# Substitutions in a nanobody against a Herbaspirillum TIM barrel protein

The target is a xylose isomerase-like TIM barrel domain-containing protein from Herbaspirillum.

Target sequence: MSPVLVAASAYGADLVRRVGHADLVHVVAAAGASGFEIRRELFNGAEDLPALRALLDQHKLYSVYSAPIEMFRADGKFDREQIETAMDEAQQIGARYLKVSLGHFSAASDLQSLLRFVSQAPVEVLLENDQTPQGGRLEPIVSFFSLCTGNGYAFGMTFDMGNWRWNGVDPELAARTLAPHVRYVHCKGVRDDKGRLKAVPLQAQDTDWQQPIAHFPKGILRAIEFPLVDSDLEEVTHRYVAMLAAV

Starting nanobody, numbered sequentially: EVQLQASGGGFVQPGGSLRLSCAASGANLRFYDKGWFRQAPGKEREFVSAIDGGSNGYHYYADSVKGRFTISRDNSKNTVYLQMNSLRAEDTATYYCAWSSIPNIEYSADYWGQGTQVTVSS

Computed backbone of the complex, before any changes:
Amino acid sequence: MSPVLVAASAYGADLVRRVGHADLVHVVAAAGASGFEIRRELFNGAEDLPALRALLDQHKLYSVYSAPIEMFRADGKFDREQIETAMDEAQQIGARYLKVSLGHFSAASDLQSLLRFVSQAPVEVLLENDQTPQGGRLEPIVSFFSLCTGNGYAFGMTFDMGNWRWNGVDPELAARTLAPHVRYVHCKGVRDDKGRLKAVPLQAQDTDWQQPIAHFPKGILRAIEFPLVDSDLEEVTHRYVAMLAAV
Amino acid sequence: EVQLQASGGGFVQPGGSLRLSCAASGANLRFYDKGWFRQAPGKEREFVSAIDGGSNGYHYYADSVKGRFTISRDNSKNTVYLQMNSLRAEDTATYYCAWSSIPNIEYSADYWGQGTQVTVSS
Repeated sequence: MSPVLVAASAYGADLVRRVGHADLVHVVAAAGASGFEIRRELFNGAEDLPALRALLDQHKLYSVYSAPIEMFRADGKFDREQIETAMDEAQQIGARYLKVSLGHFSAASDLQSLLRFVSQAPVEVLLENDQTPQGGRLEPIVSFFSLCTGNGYAFGMTFDMGNWRWNGVDPELAARTLAPHVRYVHCKGVRDDKGRLKAVPLQAQDTDWQQPIAHFPKGILRAIEFPLVDSDLEEVTHRYVAMLAAV
Repeated sequence: EVQLQASGGGFVQPGGSLRLSCAASGANLRFYDKGWFRQAPGKEREFVSAIDGGSNGYHYYADSVKGRFTISRDNSKNTVYLQMNSLRAEDTATYYCAWSSIPNIEYSADYWGQGTQVTVSS
């Protein structure tokens, strides 16, 4: 029922870089997913973005273009050049959203330059909470959205339920606080493996991942962002698509 | 405050055509999904058509209207349209426009218009 996307990273970096995103579109579509999240860091240099767009359009798959870049640099300035490059790529892909990180935001940051840019941008930009201290803490993110709203811009968010753990933030509190801004949800489990946090598959009985979603509108886009390991990628993808669609 | 103004309804004979429009005011909603629903007397509100808020503008139609209705939009005017051709008595209903900040509007909408009446009768 609810639309489920597959993040390309779920298939593992080695596979994605070897075959390319375009070759995986059929798997995502055949598995019954509603979309595919394209990951810039998994490009292999041979990308044909207009051709990828044509494949996505053929299946009416949503795409989200994820670029591992920050809107605000360490000096607080809006990183216009990086965002412009990613925006052009998102446009070539026909992406529904361009997903980026907050970066080093504070009250002194050049918010007006960002807002002028996104007000004219052809693709909607979403802020994702990442694992970094600058981009994954609740207070700077809340402050950012409050200031955007005060300036008349309804900036949207990708809510990653697992990333909060890297900075000790309670995902339930974050979901309750940020719900008005959320457009797209990244779903994953998190496990401490020998002192290092890592993403793991969701388990159906685990209510910790279901509780944050309950704060968001029914039918909100949600993505598998955990490893899918199986000799039959279509089958394993279908199983988890069905599980996430039911919540 | 966001307001949706739906218009274009009226009386038409079976086989006729009408064009509905719905304009939004009060906020910048250019990335919103836009859609049409309808409700006949004594029935539940049902999905008719939607257009995705992204640049590709994917179109969705209920099976009962596919091939007869065409959704379109004008983002510069924050307006969505529904071209209704080959109208049937079963299409008689109040038509509501809806706008949603999330994709997949058939499950959730943020704003609703007041509706415009479409009556198909000989």

Every structure here is predicted, and every binding outcome is computed from those structures rather than measured.

## Trial 1: D52V and N104K

Q: What happens with D52V in the binder's CDR2 and N104K in its CDR3?

A: The variant is predicted to bind far worse, so the starting design remains the incumbent. Binder Asp52 forms a salt bridge with target Arg96, and binder Asn104 rests against target Pro3. Valine cannot pair with a charge, which may matter, but the variant cannot be placed reliably.

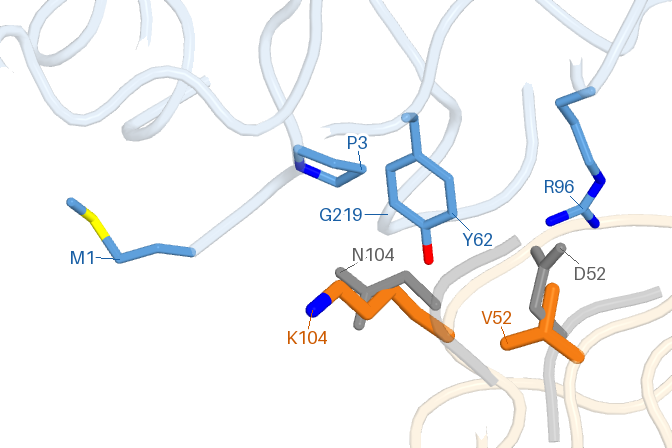
D52V and N104K near target Pro3 and Arg96, with old side chains gray, new ones orange and target residues blue. In every panel, a dashed line is a polar contact in that particular model; the discussion ignores those that don't recur across predictions.

## Trial 2: P103I

Q: How does P103I in CDR3 fare?

A: It is predicted to boost binding greatly and becomes the incumbent. Isoleucine keeps proline's contacts with target Tyr62, Arg96 and Tyr97, dropping Leu221. Target Tyr62 also gains packing from binder Asp52 and Tyr58 and a hydrogen bond from binder Tyr60. Removing the rigid proline may let the loops settle around it.

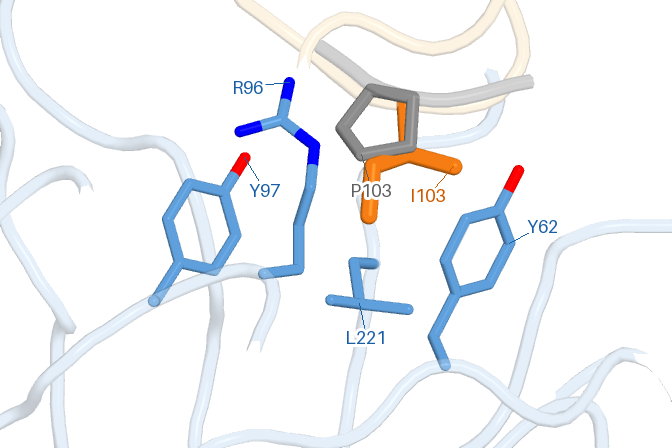
P103I beside target Tyr62, Arg96, Tyr97 and Leu221.

## Trial 3: F31W and S55Y

Q: What comes of adding bulk through F31W in CDR1 and S55Y in CDR2?

A: Binding is predicted to be much weaker than the incumbent's. Tryptophan retains phenylalanine's contacts and adds target Ala121, while tyrosine only grazes target Arg53. Binder Asn56 loses hydrogen bonds to target Asp57 and Gly94, suggesting that the bulk displaces CDR2.

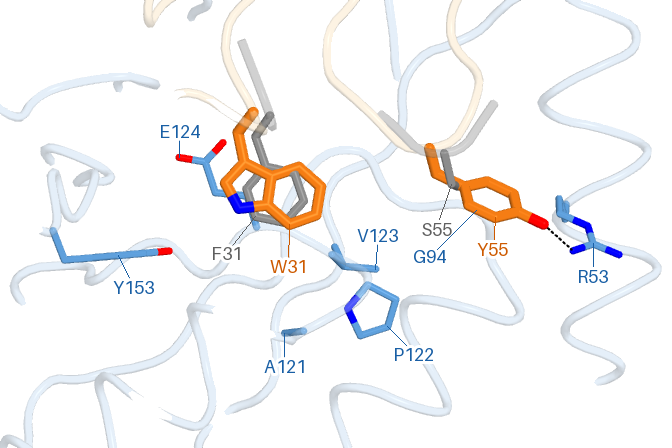
F31W and S55Y with target Arg53, Gly94 and Ala121 through Glu124.

## Trial 4: Y32A and S101Y

Q: What do Y32A in CDR1 and S101Y in CDR3 do?

A: They are predicted to diminish binding. Binder position 32 has no lasting target contact either way. Binder Tyr101 lies against target Ala154 and Arg183 but lacks serine's backbone hydrogen bond to that arginine, a possible cost.

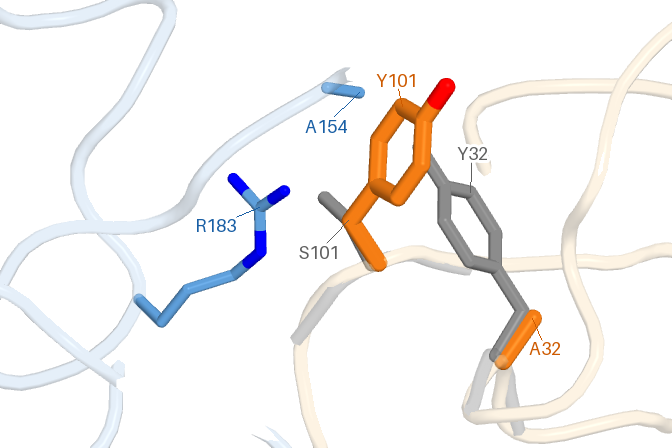
Y32A and S101Y with target Ala154 and Arg183.

## Trial 5: R30L and D33Y

Q: What if R30L and D33Y remove two charges from CDR1?

A: The pair is predicted to destabilize the complex greatly. Binder Arg30 donates hydrogen bonds to the target backbone at Val118, Ser119 and Ala121, which leucine's side chain cannot do. Tyrosine forfeits binder Asp33's salt bridge to target Arg96. Their separate effects are unknown.

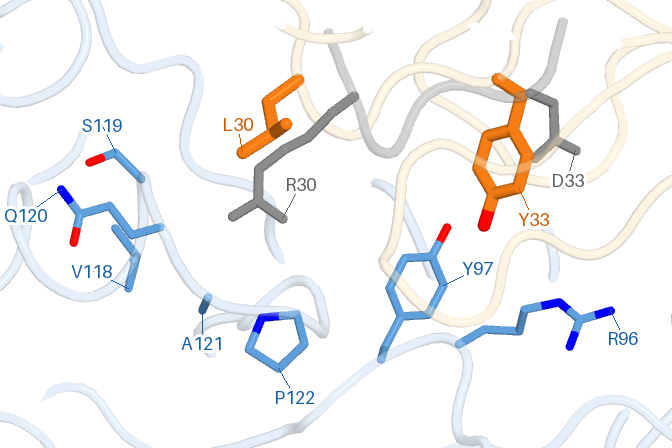
R30L and D33Y near target Arg96, Val118, Ser119 and Ala121.

## Trial 6: I102E

Q: How does the target receive an acid in CDR3, through I102E?

A: This design is predicted to bind more weakly. Isoleucine nestles against target Arg183, Pro217 and Ile220, whereas glutamate keeps only the proline and forms no salt bridge. The patch seems to prefer nonpolar packing despite its arginine.

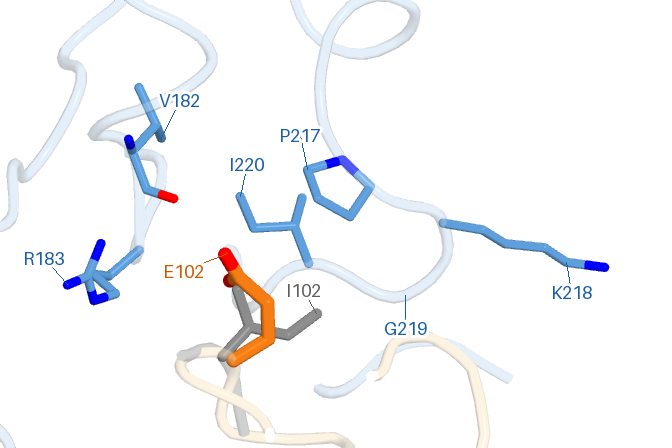
I102E beside target Arg183, Pro217 and Ile220.

## Trial 7: Y32I and D52S

Q: What follows from Y32I in CDR1 with D52S in CDR2?

A: The nanobody is predicted to bind far worse. Binder position 32 still has no steady partner. Serine keeps aspartate's contact with target Tyr62 but loses the salt bridge to Arg96, which, like trial 1, suggests that the acid matters.

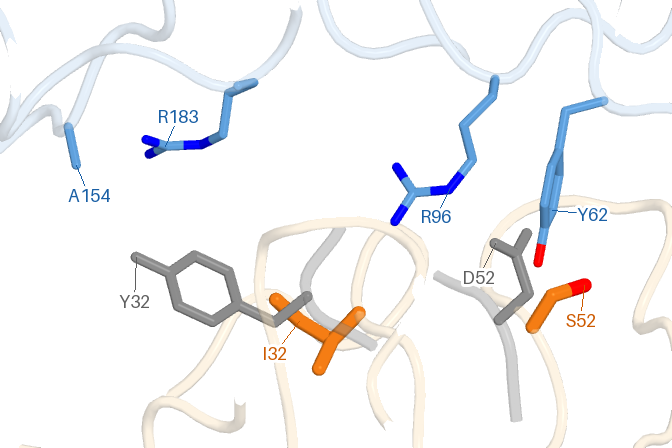
Y32I and D52S with target Tyr62, Arg96 and Arg183.

## Trial 8: Y58N and I103F

Q: How do Y58N in CDR2 and I103F in CDR3 compare with the incumbent?

A: They are predicted to diminish binding sharply. Binder Tyr58 hydrogen-bonds to target Asp57 and Leu61 and leans on Lys60 and Tyr62; the shorter asparagine merely brushes Tyr62. Phenylalanine trades target Arg96 and Tyr97 for Pro3 and Leu221, and binder Asp52 loses its salt bridge. Either substitution could be responsible.

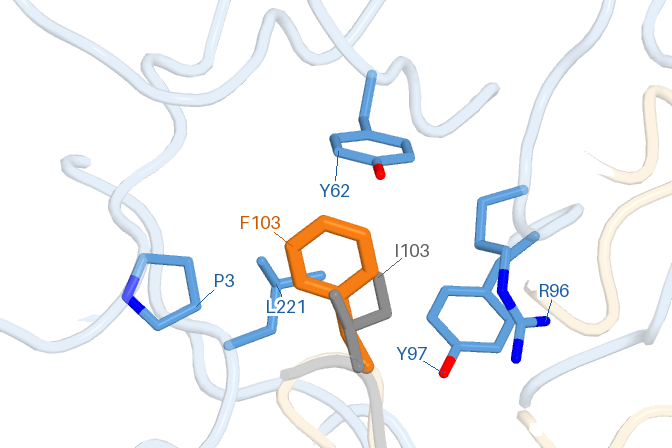
I103F among target Pro3, Tyr62, Arg96, Tyr97 and Leu221.

## Trial 9: D33L and N56S

Q: What is the effect of D33L in CDR1 plus N56S in CDR2?

A: The complex is predicted to be greatly destabilized. Leucine gives up the salt bridge to target Arg96. Serine, perhaps too short, loses asparagine's hydrogen bonds to target Arg53, Asp57 and Gly94. Binder Tyr58 also loses its hydrogen bond to target Asp57.

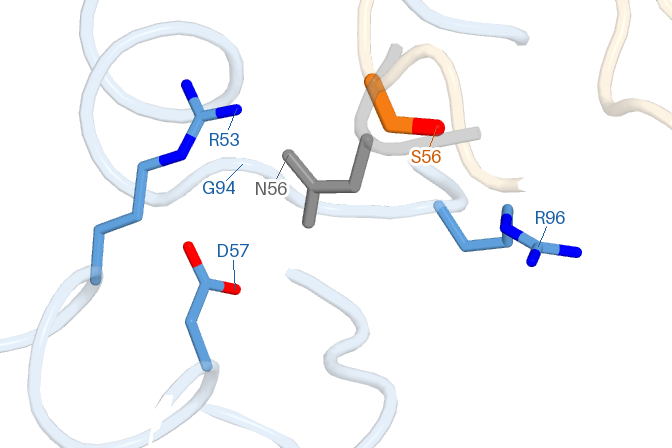
N56S near target Arg53, Asp57, Gly94 and Arg96.

## Trial 10: F31V

Q: What does F31V in CDR1 do alone?

A: It is predicted to make the nanobody bind much more weakly. Phenylalanine lies along target Pro122, Val123 and Glu124, with its backbone hydrogen-bonded to Arg96. No dependable arrangement emerges for valine, which may be too small to cover that stretch.

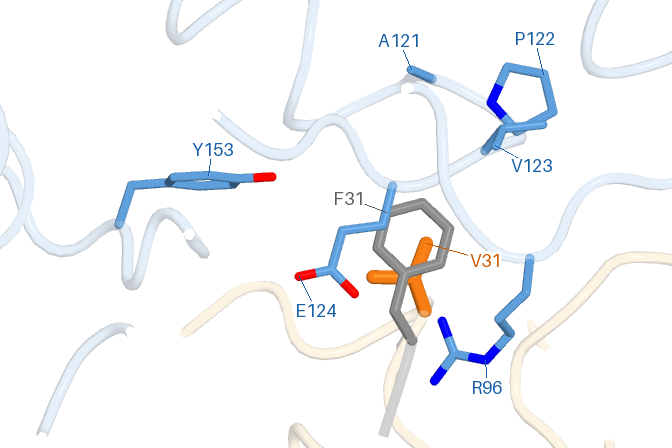
F31V with target Arg96, Pro122, Val123 and Glu124.

## Trial 11: F31Y and N56D

Q: What about the similarly shaped substitutions F31Y in CDR1 and N56D in CDR2?

A: The variant is predicted to bind far worse, and its contacts are uncertain. Tyrosine adds a hydroxyl to a ring packed near target Val123, while aspartate could repel target Asp57, formerly a hydrogen-bond partner. Both explanations are tentative.

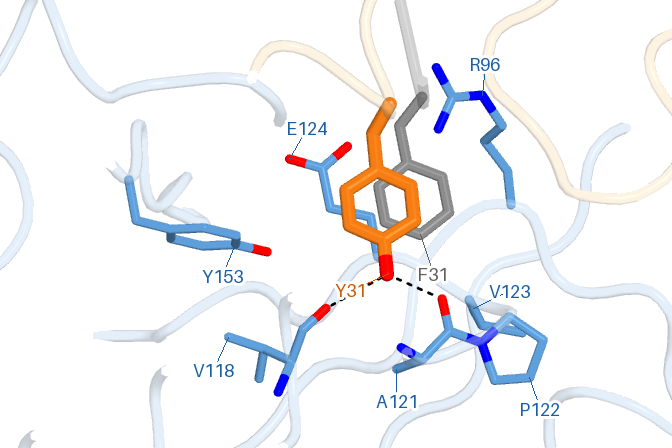
F31Y with target Pro122, Val123, Glu124 and Tyr153.

## Trial 12: F31T and S101N

Q: Where do F31T in CDR1 and S101N in CDR3 lead?

A: Together they are predicted to destabilize the complex severely. The old side chains touch target Pro122 through Glu124 and Arg183, respectively; the new ones cannot be located with confidence. Given trial 10, losing the aromatic ring may be enough.

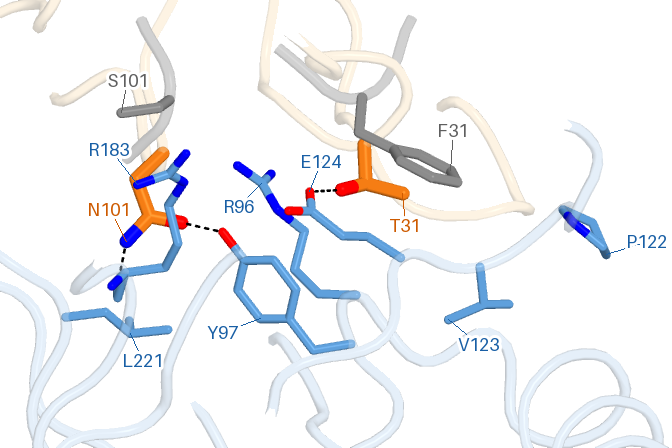
F31T and S101N with target Pro122, Val123, Glu124 and Arg183.

## Trial 13: N28T and S101K

Q: What results from N28T in CDR1 with S101K in CDR3?

A: The design is predicted to bind better and becomes the incumbent. Binder position 28 has no consistent contact before or after. Lysine stays against target Arg183 despite their like charges, exchanging serine's backbone hydrogen bond there for a bond to the backbone of target Pro180. Binder Asn104 also meets target Gly219. Lysine's reach may help, though its effect is not isolated.

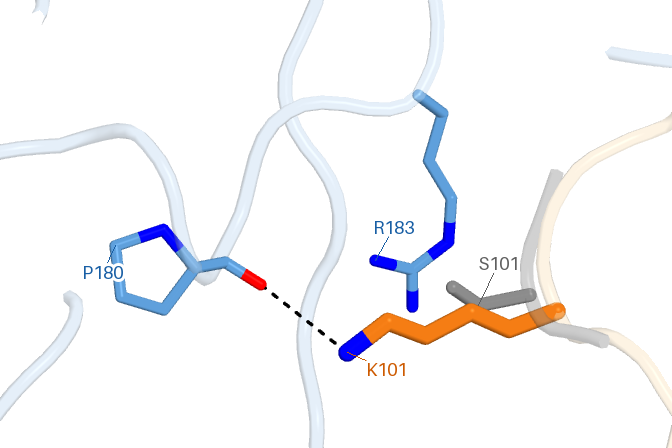
S101K beside target Pro180 and Arg183.

## Trial 14: D33A and D52E

Q: How do D33A in CDR1 and D52E in CDR2 fare?

A: The variant is predicted to bind more tightly, and both substitutions are kept. Alanine abandons one salt bridge to target Arg96. Glutamate preserves the other and lies against that arginine instead of target Tyr62. Binder Ser55 gains packing and a backbone hydrogen bond with target Pro122, while binder Phe31 loses its contacts with target Pro122 and Arg96. One longer acid may suffice in this rearranged interface.

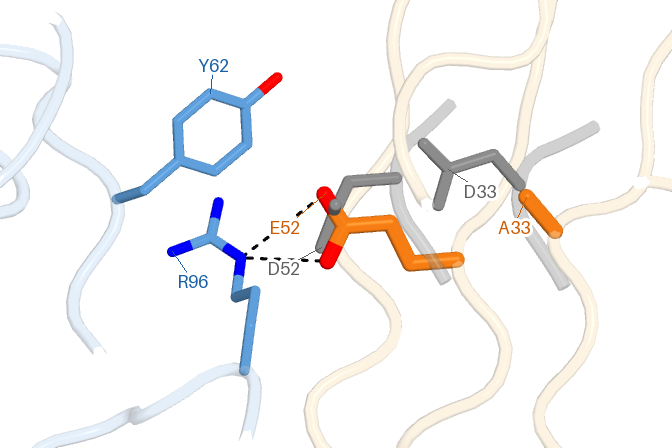
D33A and D52E near target Tyr62 and Arg96.

## What the target wants

The best design carries N28T, D33A, D52E, S101K and P103I. It is predicted to bind far better than the start, with a confidently modelled interface.

Final sequence: EVQLQASGGGFVQPGGSLRLSCAASGATLRFYAKGWFRQAPGKEREFVSAIEGGSNGYHYYADSVKGRFTISRDNSKNTVYLQMNSLRAEDTATYYCAWSKIINIEYSADYWGQGTQVTVSS

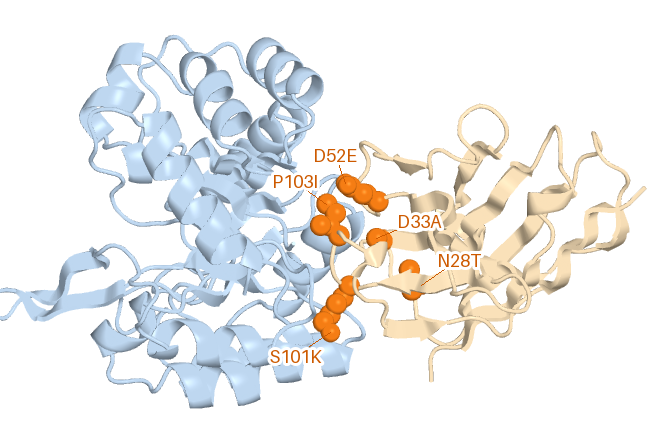
The final complex, with the target pale blue, the binder pale orange and substituted side chains as orange spheres.

The predictions favor surrounding target Arg96 with an acid at binder position 52, tyrosines at 58 and 60, and isoleucine at 103, which also meets target Tyr62. They favor nonpolar packing from binder Phe31 on target Val123 and Glu124, and from binder Ile102 on target Pro217 and Ile220. Hydrogen bonds from binder Arg30, Ser55, Asn56 and Lys101 appear useful, although these positions change only in paired substitutions. Binder Tyr107, never varied, contacts target Met1, Lys218 and Gly219.

The predictions disfavor shrinking binder Phe31 or making position 102 acidic. Less directly, they argue against other replacements of Phe31, neutralizing position 30 or 52, shortening 56 or 58, and adding bulk at 33 or 55.